Client: An aspartate sits on a helix of the ribosomal processing cysteine protease Prp from Bacillota, right beside a leucine. How does my nanobody meet it?

The target is: MVKVKVERSHKEIVTIKIFDHAGYADAGQDLVCAGVSSISVGMMNALDLLVPETCIFQLKEAYVEIKTKQSNEKTLLLLEGMLVQLKTLQESYSSYITINDQEV

The starting nanobody is: QVQLVESGGGVVQPGRSLRLSCAASGFNSDIRWIGWYRQAPGKQRELVARIDLLLGTINYADSVKGRFTISRDNSKNTMYLQMNSLKPEDTAVYYCAARNRIGLEEIYTYWGQGTQVTVSS

Predicted starting complex, target first:
């Protein structure tokens, strides 16, 4: 099951973590993992190109982390857009994706 | 292997100009942006200007907008930073930088050795 953890401060996104495997199909055939990877990689590149130096990215096996370091209105909008995309995918694969969104 | 070599740094009076050059080699299709960073003593390294190779967008730090111009000569594989109306606060080591696109593998930033720019009376 893919786990999405969203952390907020004063209602603003400060961290998005995405980790674990969906378990929908074998590696290389997993449409849920492919969907999550497409959203996360696409949005990290969008943040890097459109609002440079506002986020810190960490990538490792079955793990993506996006943290804000110098947040602004455009950065926060892109992050909310990323969350909408993940929730939209979850609607089609609700047994394979969990999203936890909390104030910290 | 990506290599970046800066040149053109020096000591200049306020209001004067310098042009920095970055000779680049070993680029592959994974390189997403190229640009300039600077680091003043006791400060964190900061973005000065960069060119996005996917969209062609140019980004400048607010502190240099209207004074600095980044450009690229693809035929010579060279990037330039034209620095006009230099101020003492522009004093720093200037680094040429390049970074791969964000994929499923680790993010790599390539750095030059740096060139000193000093603006003083």

Consultant: Numbering each chain sequentially, without an antibody scheme, that aspartate is D48. It forms salt bridges with binder R50 and R99 and a hydrogen bond with binder W33. Binder R32, D52 and L54 surround the neighboring L49, while CDR3 reaches target M44, F57 and L59. All structures and binding effects here are computed, and none has been tested experimentally.

Client: With that as the parent, what does R32->S/I102->Q do?

Consultant: Predicted binding is much weaker. In the parent, R32 contacts target N45 and L49, and I102 rests against target M44, D48 and F57. Polar glutamine may suit that largely greasy patch poorly, but the design has no reliable pose, and the two effects can't be separated.

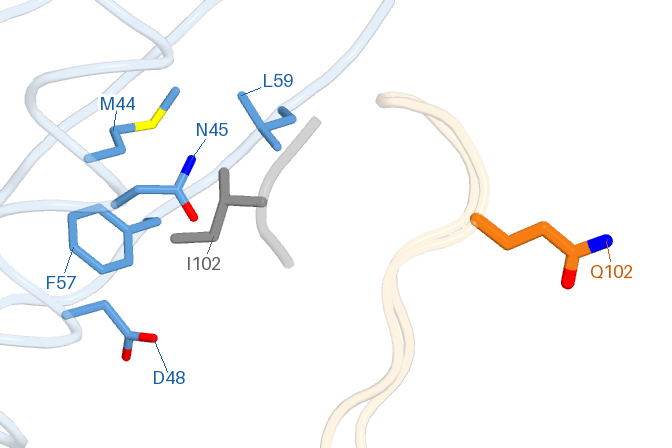
I102->Q, overlaid on the parent's pose, with the old side chain gray, the new one orange and target M44, D48 and F57 among the blue residues. In every panel, a dashed line is a polar contact in that particular model; the discussion ignores those that don't recur across predictions.

Client: And R50->I/I102->M?

Consultant: Again, much weaker predicted binding. Isoleucine can't reproduce R50's salt bridge to target D48, and methionine replaces the branched I102 with a more flexible chain. Either could matter, since the binder's placement is uncertain.

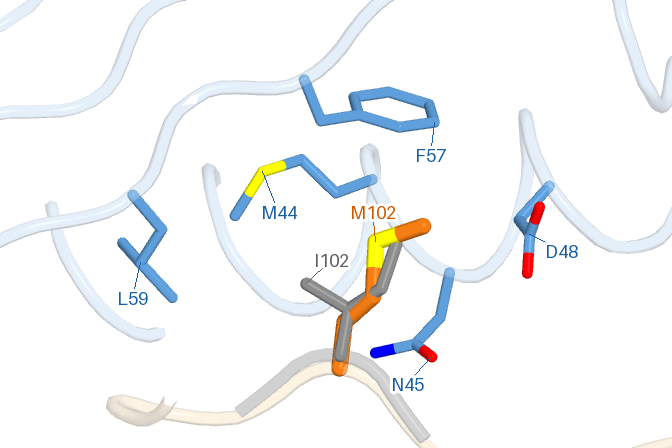
I102->M near target M44, D48 and F57.

Client: What about R50->N alone?

Consultant: Binding is predicted to weaken. The new contacts are unresolved, but short, neutral asparagine probably can't replace a CDR2 arginine that engages both the charge and the backbone of target D48.

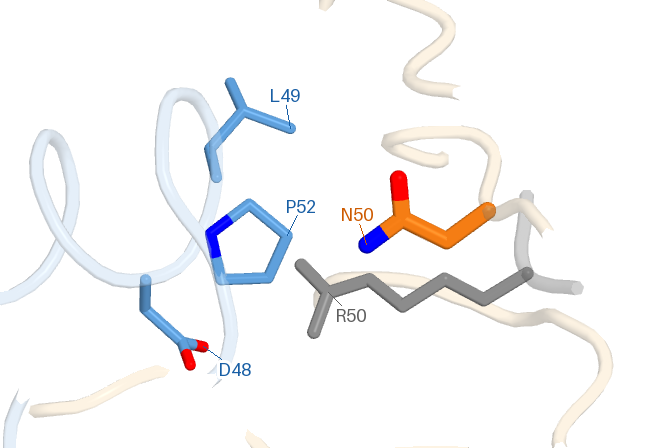
R50->N beside target D48, L49 and P52.

Client: How does R99->K/G103->F fare in CDR3?

Consultant: It comes out weaker in predicted binding, with no dependable pose. Lysine keeps the charge that R99 offers target D48 but changes its geometry. Phenylalanine adds bulk where G103 grazes target V41 and L59. Either swap could be responsible.

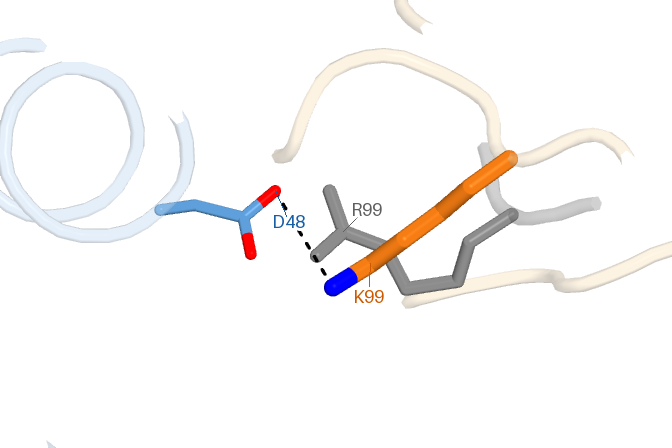
R99->K beside target D48.

Client: And D52->N?

Consultant: Predicted binding is stronger, so this becomes the parent. Both residues lie against target L49, but the amide removes a negative charge near target D48, plausibly easing repulsion. Binder W33, R99 and L104 gain packing against target L49, D48 and S37 respectively, although R32 loses its hydrogen bond to target N45.

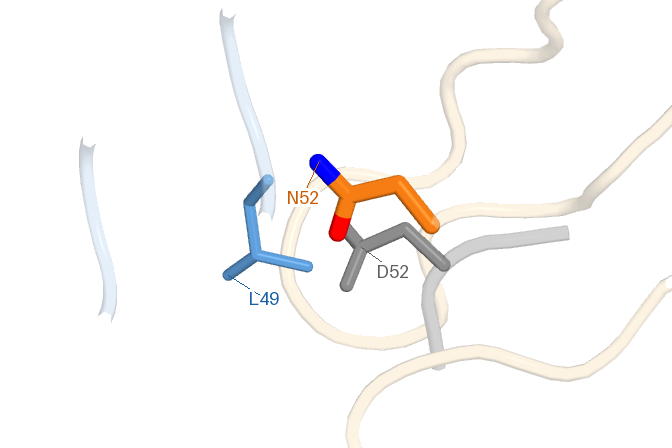
D52->N beside target L49.

Client: What happens with N52->L/E106->I?

Consultant: Modeled binding is far weaker. L52 only brushes target L49, and binder R32, W33 and L54 stop packing against it, so leucine may disturb that cluster despite being hydrophobic. The other swap, which loses E106's faint touch on target L59, may contribute.

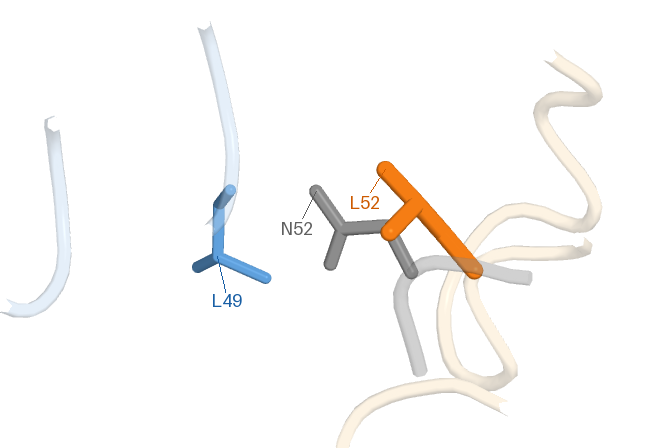
N52->L beside target L49.

Client: What about L104->S?

Consultant: The prediction is much weaker binding. This CDR3 leucine covers target S37 and V41, whereas serine merely skims target L59. Framework Y37 and L47 also let go of target E53, suggesting that losing one hydrophobic contact shifts the whole binder.

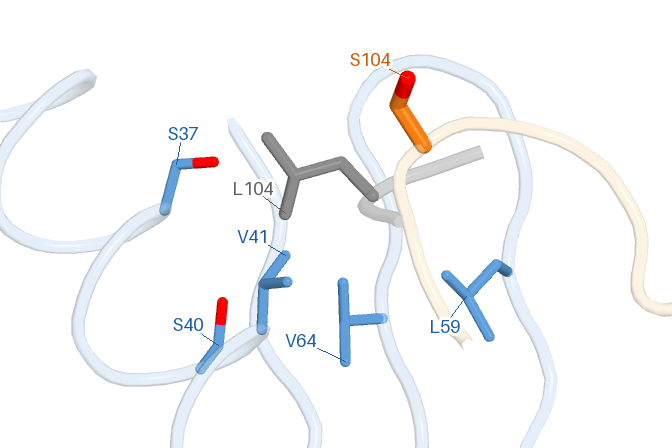
L104->S near target S37, V41 and L59.

Client: And G56->D/G103->T?

Consultant: This design is predicted to bind more strongly, and both swaps carry forward. Binder position 56 has no lasting target contact before or after, and T103, like the glycine, only grazes target V41 and L59. The contacts don't explain the gain.

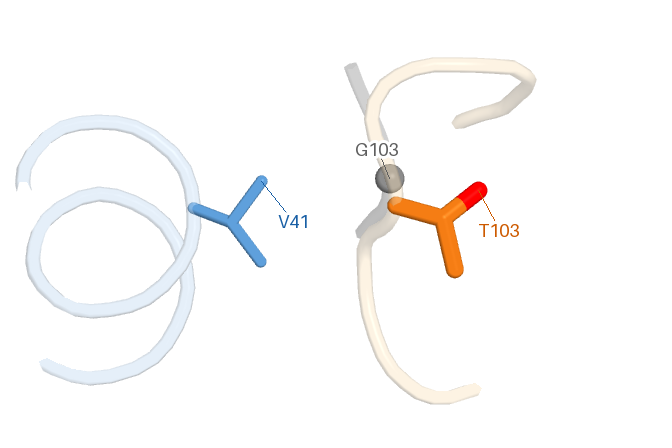
G103->T near target V41.

Client: How about R32->F/E106->G?

Consultant: Predicted binding strengthens, making this the new parent. In CDR1, F32 lies against both target N45 and L49, where arginine packs only against L49. A flat ring may cover that helix surface better. Binder position 106 stays marginal to target L59, but its swap could share the credit.

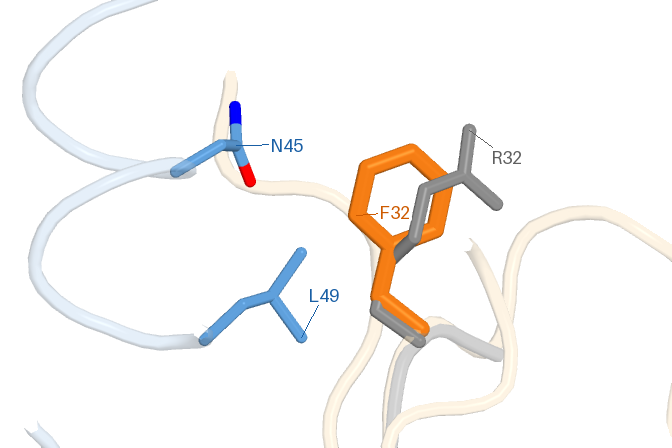
R32->F beside target N45 and L49.

Client: What does F32->L/I102->G do?

Consultant: It makes predicted binding far weaker, and no trustworthy pose emerges. The design gives up both the ring over target N45 and L49 and the side chain against target M44, N45, D48 and F57, so lost packing is a likely cause.

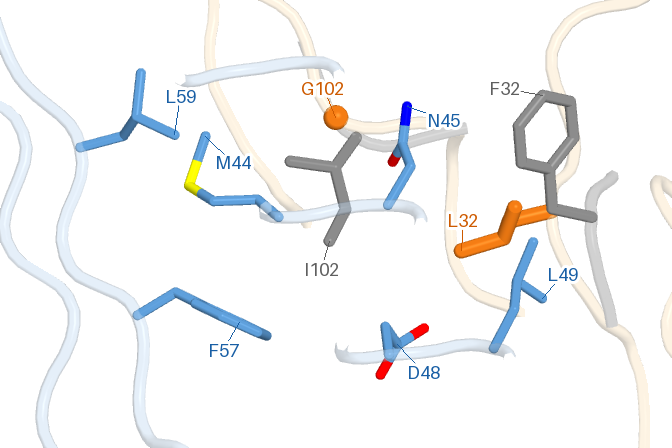
F32->L/I102->G near target M44, N45, L49 and F57.

Client: And I102->G by itself?

Consultant: That alone gives much weaker predicted binding. Glycine keeps the backbone hydrogen bond to target N45 but loses all of isoleucine's packing, and binder I107 slips off target L59. The side chain's hydrophobic bulk appears to be what this spot needs.

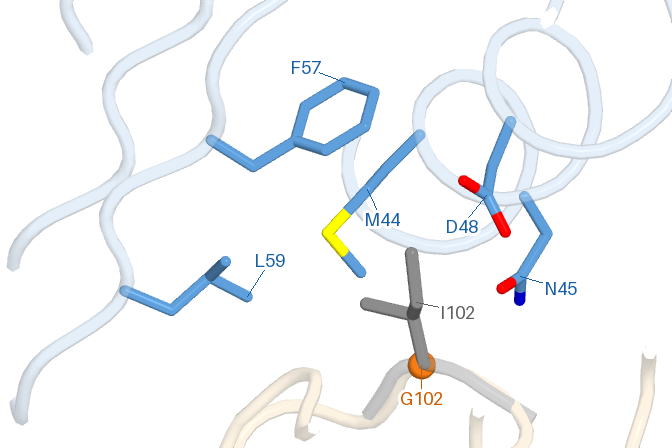
I102->G near target M44, N45, D48 and F57.

Client: What about L54->N/R99->Y?

Consultant: Binding is expected to be far weaker. L54's contact with target L49 and R99's salt bridge to target D48 disappear, and neither replacement holds a steady contact. Binder F32 also loses its packing, and Y37 its hydrogen bond to target E53. Neither swap can be singled out.

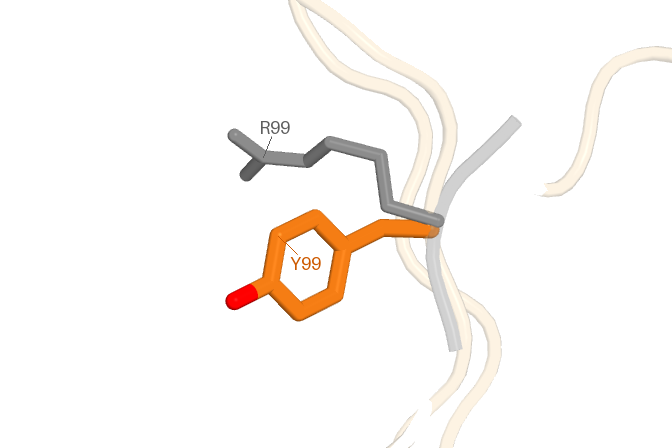
R99->Y, with the parent overlaid on the new pose and no target residue near enough to draw.

Client: How does F32->N/N52->Y compare?

Consultant: Its predicted binding is much weaker than the parent's. N32 gains hydrogen bonds to target N45 and D48, and Y52 reaches target P52. However, binder W33 leaves target L49, and R50 loses its bond to the D48 backbone. The new contacts apparently don't repay those they displace.

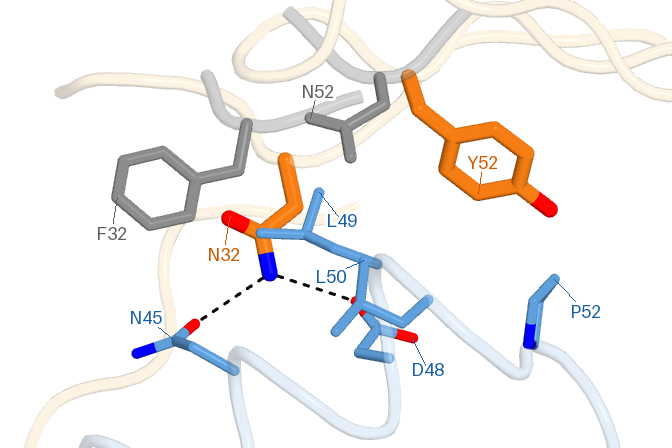
F32->N/N52->Y among target N45, D48, L49 and P52.

Client: And F32->R/I107->L?

Consultant: Weaker binding is predicted. Arginine keeps the contact with target L49 but drops N45, and leucine only skims target F57 and L59, where isoleucine fits closely. Both changes seem to loosen packing, in unknown proportions.

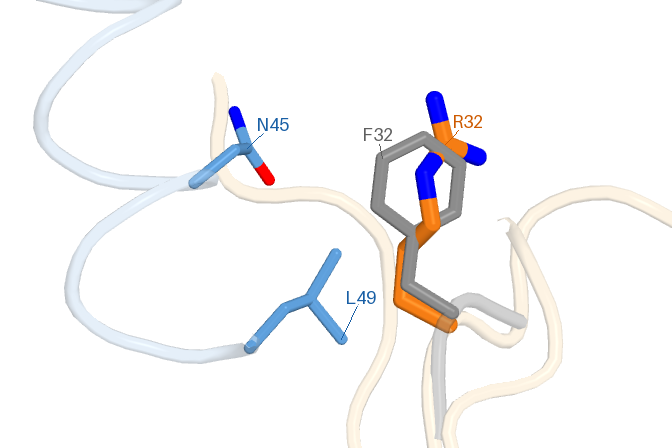
F32->R beside target N45 and L49.

Client: What comes of W33->Q/N52->S?

Consultant: Computed binding weakens sharply. Q33 preserves the hydrogen bond to target D48 and the contact with L49, while S52 hardly reaches L49. Two smaller side chains may leave that leucine less buried, though their separate effects are unknown.

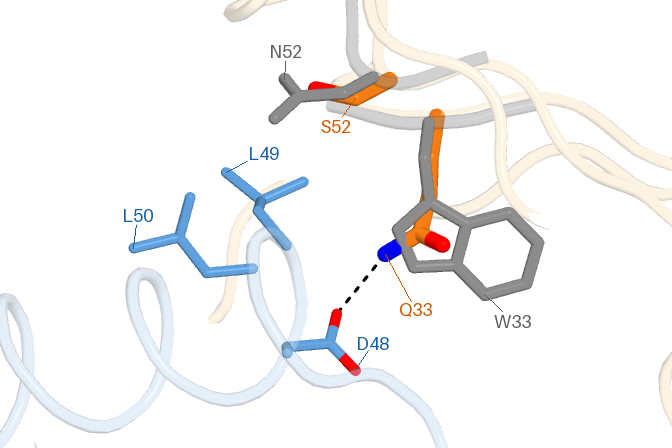
W33->Q/N52->S near target D48, L49 and L50.

Client: What about W33->Y?

Consultant: Predicted binding is far weaker here too. Tyrosine retains contact with target D48 and L49 and even adds a bond to the D48 backbone. Yet binder F32 loses target N45, and Y37 loses target E53, so accommodating the different ring may pull other parts of the interface away.

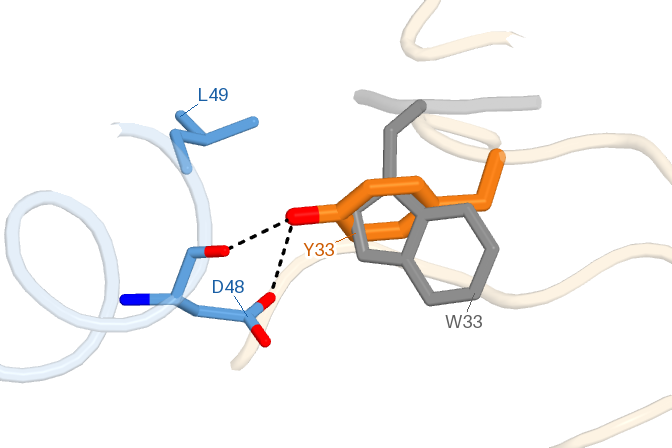
W33->Y beside target D48 and L49.

Client: And N52->Y alone?

Consultant: It leaves modeled binding much weaker. Tyrosine still meets target L49 and adds contacts with D48, but binder W33 comes off L49, and binder L47 and R50 come off target P52. The large ring probably crowds its neighbors.

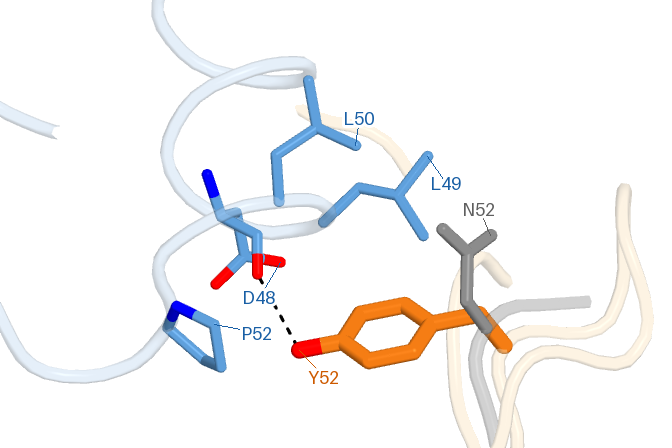
N52->Y near target D48, L49 and P52.

Client: Which design is best overall?

Consultant: The one carrying R32->F/D52->N/G56->D/G103->T/E106->G. Its predicted binding is far stronger than the starting nanobody's, and its interface is modeled with confidence.

Its sequence is: QVQLVESGGGVVQPGRSLRLSCAASGFNSDIFWIGWYRQAPGKQRELVARINLLLDTINYADSVKGRFTISRDNSKNTMYLQMNSLKPEDTAVYYCAARNRITLEGIYTYWGQGTQVTVSS

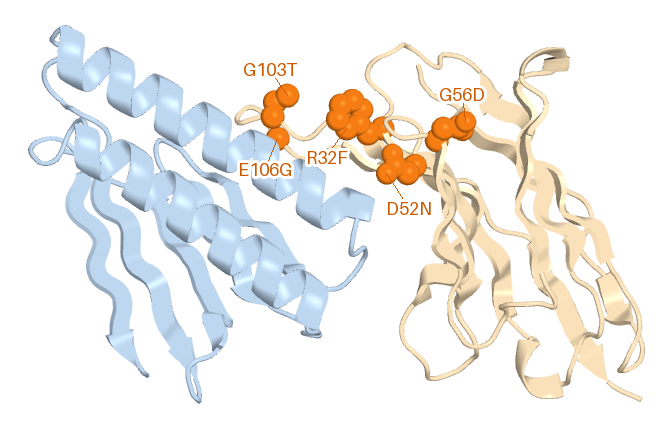
The final complex, with the target pale blue, the binder pale orange and side chains that differ from the start as orange spheres.

Client: So what does this target want from a binder?

Consultant: The predictions favor arginines at binder positions 50 and 99 to pair with target D48, and tryptophan at 33 to span D48 and L49. Around target L49, they favor binder F32, L54 and a compact, neutral asparagine at 52, though the evidence for F32, L54 and R99 comes from paired swaps.

In CDR3, they favor branched hydrophobic side chains: I102 against target M44 and F57, L104 against target V41, and I107 against target F57 and L59. Framework Y37 and L47 hold the target's P52 and E53 loop.

They disfavor removing the arginines, shrinking I102 or L104, placing an acid or a bulky ring at binder position 52, and gaining hydrogen bonds at the expense of the surrounding packing.